Interviewer: A phenylalanine on one of the target's loops sits among several binder side chains. The target is a pyridoxamine 5'-phosphate oxidase family protein from Atopobiaceae, possibly just one domain of it, and the binder is a 93-residue minibinder.

The target sequence is MDREGFERAARYWTGRDEAETPDKHMESSELRAAVGRFLADHKVCALATCASGVPRCTPLEYDFHHDALWIFSEGGVKFRGLEPAVGASSAPVSVAVFEPTAKFTPLKSAQVTGRATIVDPSSPEFYQAVAEKGVPTGGTEALAAKVAKLAKMLHLVKVAPVEVDYLDSSLKKAGYDVRQHLVW

The starting binder is SGLTEKEAGQALHEEFLSVFKNGTLEEVDEYLEEFVSLLAEDPEIRGVVIANGQEFIEDVKSLFKAGESAEELAERAENFMINLPILAERSNN

How do they meet?

Designer: Nothing here has been made or tested, so structures and outcomes alike are predictions. That phenylalanine is the target's Phe104, surrounded by binder helices 3 and 4. Binder helices 1 and 2 cover the target's N-terminal helix, which carries Phe6 and Trp13. Each step edits the baseline, meaning the best binder so far.

Interviewer: What does I82K do?

Designer: Computed binding goes down, so the baseline stays. Ile82, on helix 4, rests against the target's Trp13, Ser169 and Lys172. Lysine keeps Trp13 but trades the other two for Lys173, whose salt bridge to binder Glu78 disappears. A positive charge probably fits poorly beside two target lysines.

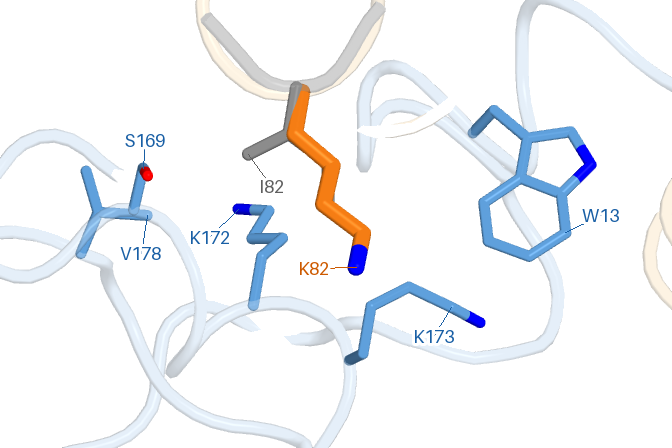
I82K near target Trp13, Ser169, Lys172 and Lys173, with the old side chain gray, the new one orange and the target blue. Throughout, dashed lines are the polar contacts of just the one model drawn; only those that persist from model to model count as bonds in the text.

Interviewer: And P43E+N52Y+L87Q+R90W?

Designer: Predicted binding is about level, and the edits are dropped. Trp90 settles against the target's Leu107 and Leu167, which arginine only grazed, but Tyr52 gives up asparagine's hydrogen bond to target Lys103. Gain and loss may cancel. Positions 43 and 87 make little contact either way.

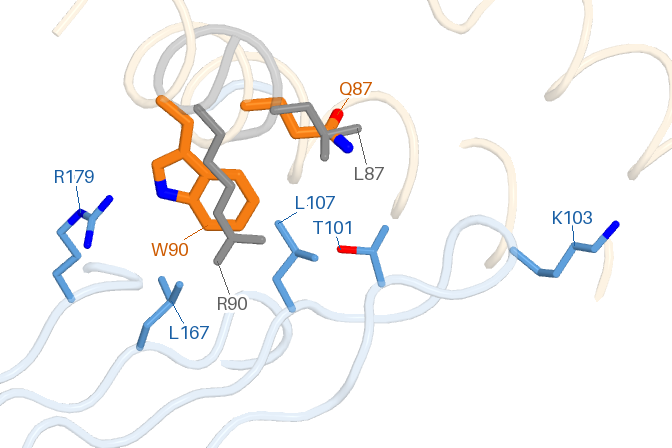
R90W and L87Q with target Thr101, Lys103, Leu107 and Leu167.

Interviewer: What about E78Q+F80L?

Designer: It scores alongside the baseline, which stands. Gln78 still lies against the target's Trp13 and Lys173 without the salt bridge, and Leu80 touches target Phe104 as phenylalanine did. Neither that charge pair nor the binder's ring seems essential.

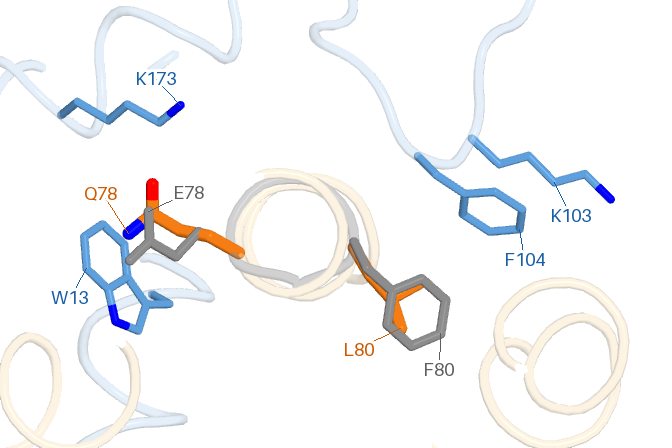
E78Q and F80L with target Trp13, Phe104 and Lys173.

Interviewer: How does E41K+D42R+I82W+N83S fare?

Designer: Computed binding falls steeply, and with no reliable placement for the binder, the set is discarded. Glu41 and Asp42 paired with the target's Arg3 and Arg16, so reversing their charges could repel. Tryptophan may crowd position 82. Serine may be too short to replace Asn83, which hydrogen-bonds to the target backbone at Ala102, Lys103 and Thr105. No one edit can be blamed.

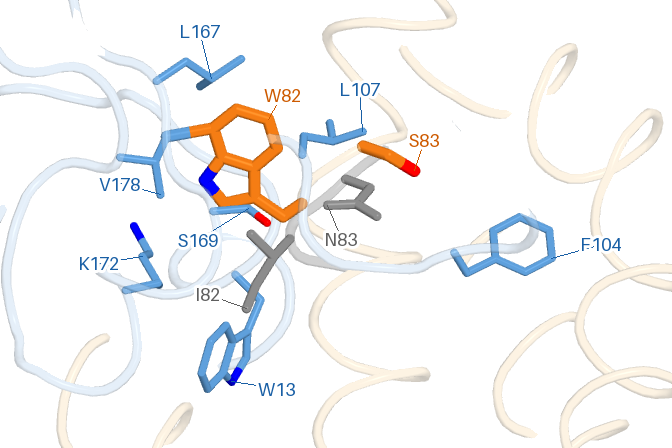
I82W and N83S with target Trp13, Leu107, Ser169 and Lys172.

Interviewer: What comes of D42W+E75Q+R76F+R90L?

Designer: This is expected to be a weaker binder and is not kept. In a binder loop, Trp42 replaces the salt bridge to target Arg16 with broad contact from Glu7 to Arg16. Phe76 still meets target Phe104, Gln75 remains marginal, and Leu90 is out of steady reach. The wider contact brings no net benefit, though the cause of the decline is unclear.

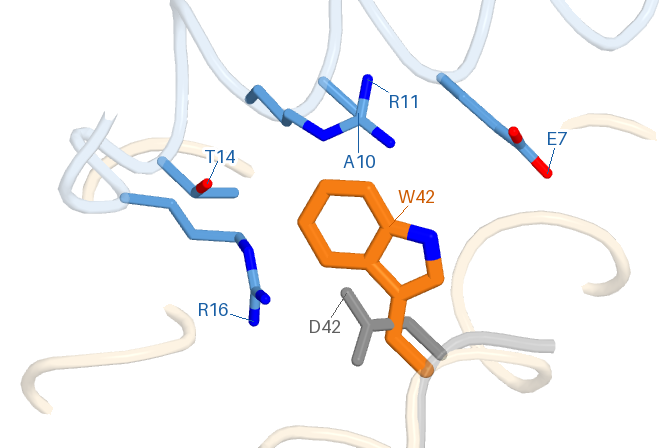
D42W with target Glu7, Ala10, Arg11, Thr14 and Arg16.

Interviewer: And E5K+E55D+E78R+N79R?

Designer: It scores far below the baseline, which remains, and its binding position is uncertain. Glu5 and Glu78 paired with the target's Arg11 and Lys173, so both edits may set positive against positive. Asp55 shortens the reach toward target Lys103, and Arg79 replaces an asparagine hydrogen-bonded to the backbone of target Phe104. Any of these could contribute.

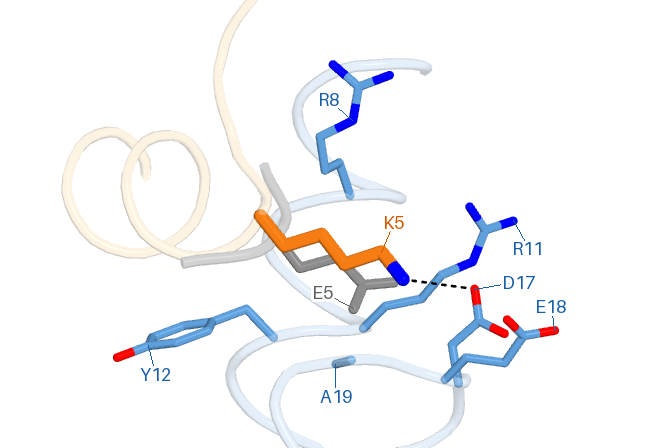
E5K with target Arg8, Arg11, Asp17 and Glu18.

Interviewer: What happens with E55L+F56Y+N79R+P85N?

Designer: Predicted binding drops sharply, no dependable complex emerges, and the edits are left behind. The first three alter residues around target Phe104, with Leu55 also unable to form the salt bridge to target Lys103. Pro85 rested on target Thr14. N79R appears in this step and the previous one, which makes it a suspect, but it is not isolated.

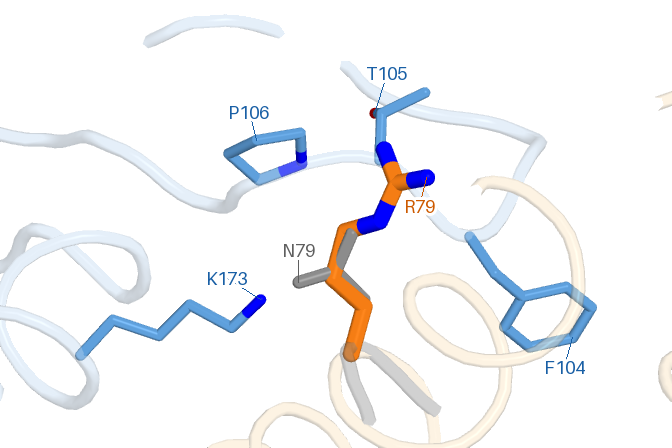
N79R with target Phe104, Thr105 and Pro106.

Interviewer: How about F56V alone?

Designer: Computed binding goes up, and this becomes the baseline. On helix 3, valine touches target Phe104 just as phenylalanine did. Binder Glu55 now also leans on target Lys103, and binder Arg90 hydrogen-bonds to target Thr101. A slimmer, nonaromatic side chain may let the target's loop settle more comfortably.

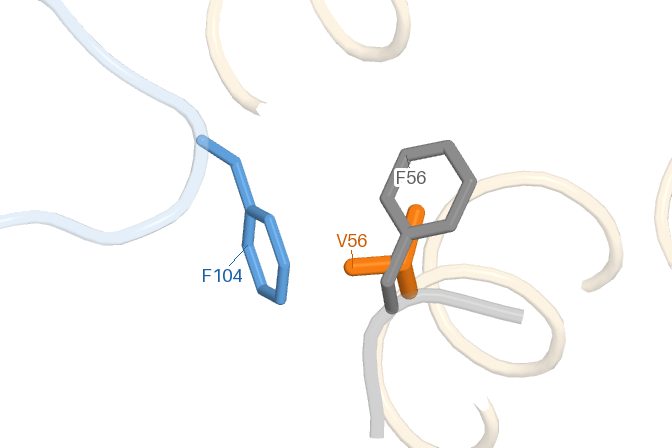
F56V with target Phe104.

Interviewer: What does E5D+Q10E+I45F+V56L give?

Designer: It is expected to be a stronger binder, so all four edits carry forward. Asp5, on helix 1, forms salt bridges with both Arg8 and Arg11 of the target, where glutamate paired only with Arg11. Phe45, on helix 3, lies against target Thr14 and Arg16, whereas isoleucine only brushed Arg16. Leu56 keeps the contact with target Phe104, and position 10 still has no steady partner. Asp5 and Phe45 are plausible contributors, but the credit belongs to the set.

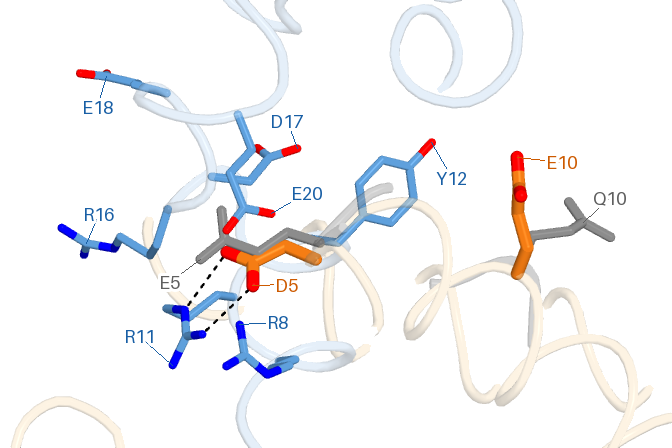
E5D and Q10E with target Arg8, Arg11, Asp17 and Glu20.

Interviewer: And H13N+E75N+N83D+L87S?

Designer: That scores below the baseline and is set aside. Asp83 keeps its contacts with target Leu107 and Ser169 but loses all of asparagine's hydrogen bonds to the loop backbone. An amide can donate hydrogen bonds and a carboxylate cannot, which may explain the decline. Ser87 also loses leucine's contact with target Lys103. Asn75 gains a hydrogen bond to target Lys173, while binder position 13 stays peripheral.

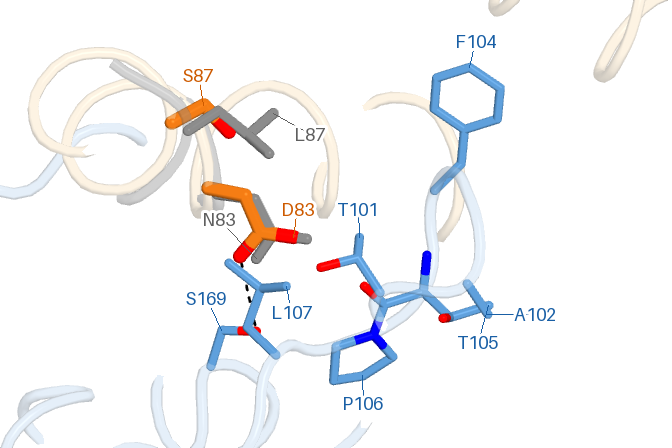
N83D and L87S with target Ala102, Thr105, Leu107 and Ser169.

Interviewer: What is the effect of F80N?

Designer: Computed binding goes down a long way, so Phe80 stays. Asparagine still touches target Phe104, but binder Leu56 and Asn79 no longer rest against that ring. Since leucine was tolerated here alongside E78Q, the likely need is a hydrophobic side chain that holds the pocket together.

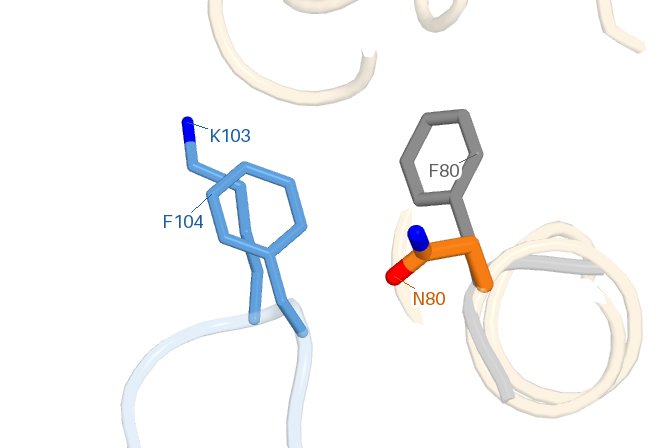
F80N with target Lys103 and Phe104.

Interviewer: What about A11G+L87Q?

Designer: A weaker binder is expected, and the baseline holds. Gln87 loses leucine's contact with target Lys103, and the hydrogen bonds from binder Asn83 to target Ala102 and binder Arg90 to target Thr101 vanish. L87Q was part of a neutral set earlier, but leucine was hardly engaged then. Gly11 skims target Met1 as alanine did, yet glycine can loosen a helix, so either edit may matter.

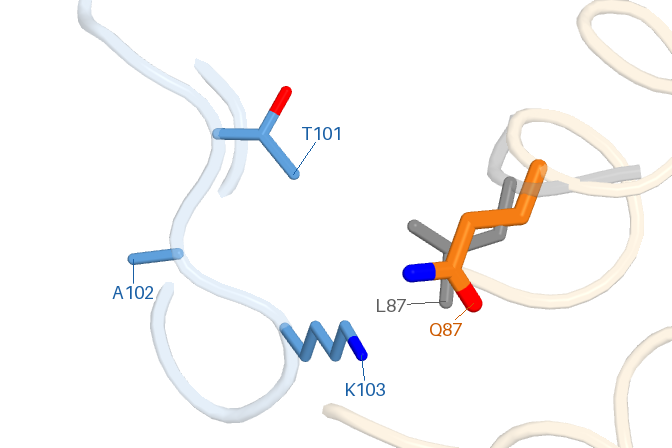
L87Q with target Thr101, Ala102 and Lys103.

Interviewer: How does F35Y+D59L turn out?

Designer: It scores above the baseline and replaces it. Tyr35, on helix 2, keeps a ring against target Phe6. Leu59, on helix 3, puts a hydrophobic side chain against target Phe104 in place of a charged one, which should suit that ring. Binder Met81 also gains contact with target Phe6 and Ala10. The two edits' shares cannot be separated.

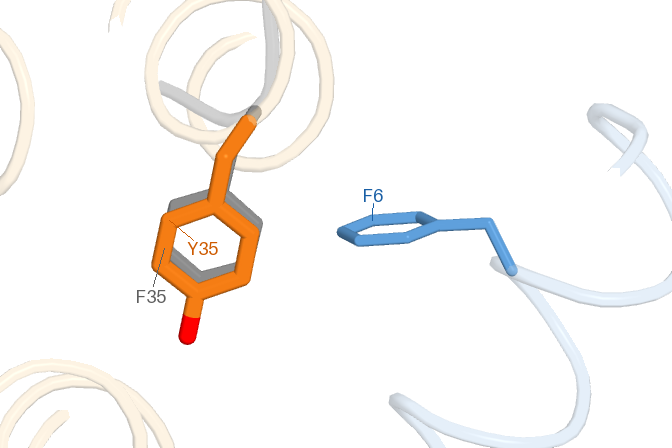
F35Y with target Phe6.

Interviewer: And L56M?

Designer: Computed binding is essentially unchanged, so leucine stays. Methionine meets target Phe104 too, and nothing else shifts. This position seems to accept more than one aliphatic shape.

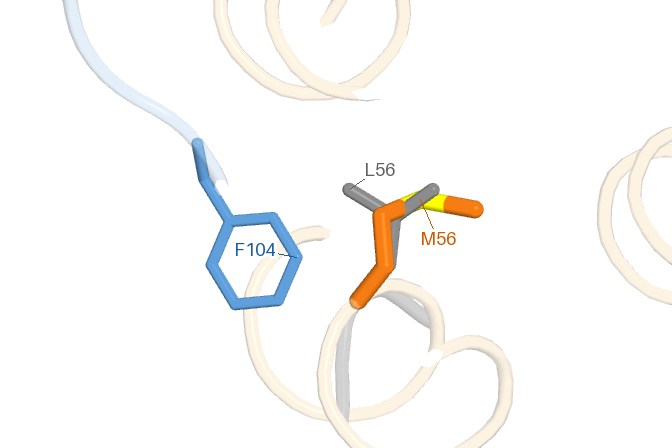
L56M with target Phe104.

Interviewer: What follows from A8M+L12W+Y35I+E89Y?

Designer: Predicted binding goes down, and none of it is retained. Met8 and Trp12 spread further over the target's N-terminus, both reaching Gly5, and Ile35 touches target Met1 as well as Phe6. However, binder Glu15 loses its hydrogen bond to the Met1 backbone, and Tyr89 forfeits the salt bridge to target Arg179. Those losses, or crowding, may outweigh the added surface.

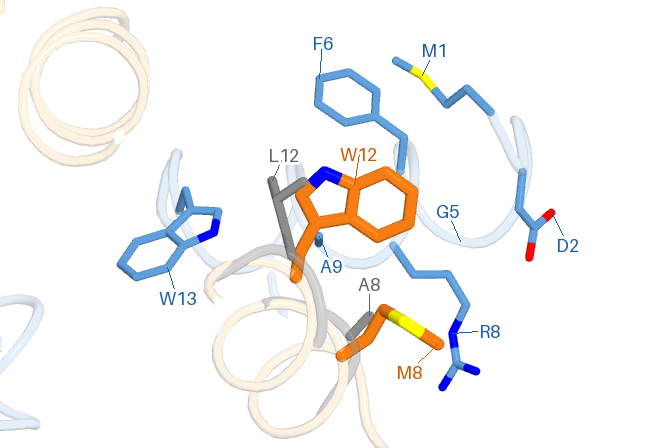
L12W and A8M with target Met1, Gly5, Phe6, Arg8 and Ala9.

Interviewer: What about Y35I+L38T+D42W+L87F?

Designer: This scores below the baseline and is not adopted. The binder shifts on the target. Ile35 and Thr38 still touch target Phe6, but Trp42 leaves target Arg16 for Arg3 and Glu7, and Phe87 leaves Lys103 for Glu7 and Ala10. Binder Gly9 and Glu15 lose their hydrogen bonds to target Trp13 and Met1. Smaller side chains at Phe6 and bulkier ones elsewhere may together unseat it.

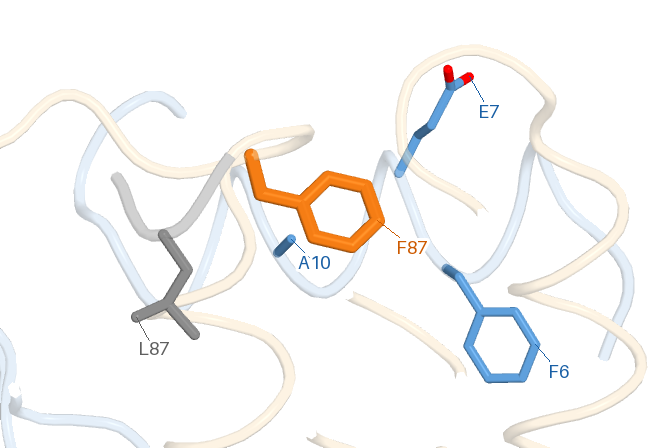
L87F with target Phe6, Glu7 and Ala10, with the old binder overlaid on the new pose.

Interviewer: And D42E+E75D?

Designer: Computed binding holds roughly steady, leaving the baseline in place. Glu42 loses the salt bridge to target Arg16, while Asp75 gains one to target Lys173. The two changes may offset each other.

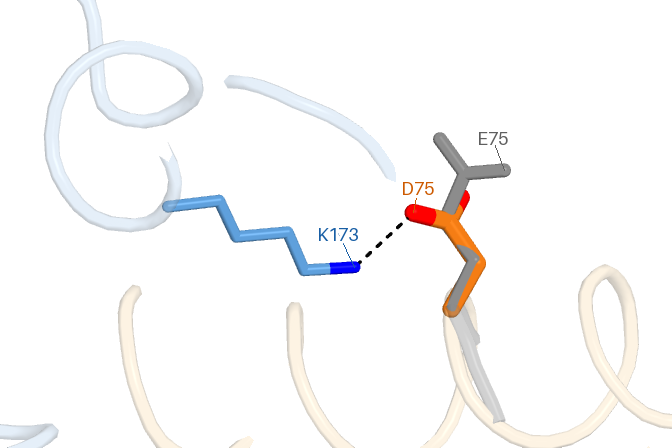
E75D with target Lys173.

Interviewer: Which design comes out best overall?

Designer: The one carrying E5D+Q10E+F35Y+I45F+F56L+D59L. It scores far above the start, and its interface is predicted with confidence.

Its sequence is SGLTDKEAGEALHEEFLSVFKNGTLEEVDEYLEEYVSLLAEDPEFRGVVIANGQELIELVKSLFKAGESAEELAERAENFMINLPILAERSNN

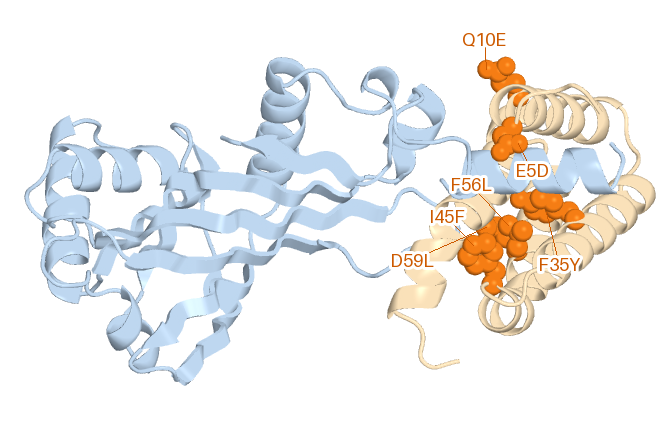
The whole final complex, with the target pale blue, the binder pale orange and side chains that differ from the start as orange spheres.

Interviewer: So what does this target want from a binder?

Designer: The predictions favor a hydrophobic pocket for target Phe104, with an aliphatic residue at binder position 56, phenylalanine or perhaps leucine at 80, and probably leucine at 59. Beside it, they favor keeping binder Asn79 and Asn83 to hydrogen-bond with the loop backbone, and Leu87 against target Lys103, though the evidence for these comes from combined edits.

On the target's N-terminal helix, the best design covers Phe6 with Leu12, Tyr35, Leu38, Leu39 and Met81, and Trp13 with Met81 and Ile82. Its Phe45 lies on target Thr14 and Arg16. Acidic binder residues at 5, 41, 42, 44, 55, 78 and 89 answer the target's arginines and lysines, although some of these salt bridges appear dispensable.

The predictions argue most clearly against a small polar residue at 80 and lysine at 82. They also discourage, less directly, reversing those acidic charges or adding bulk at 8, 12 and 42, where touching more of the target does not bring better computed binding.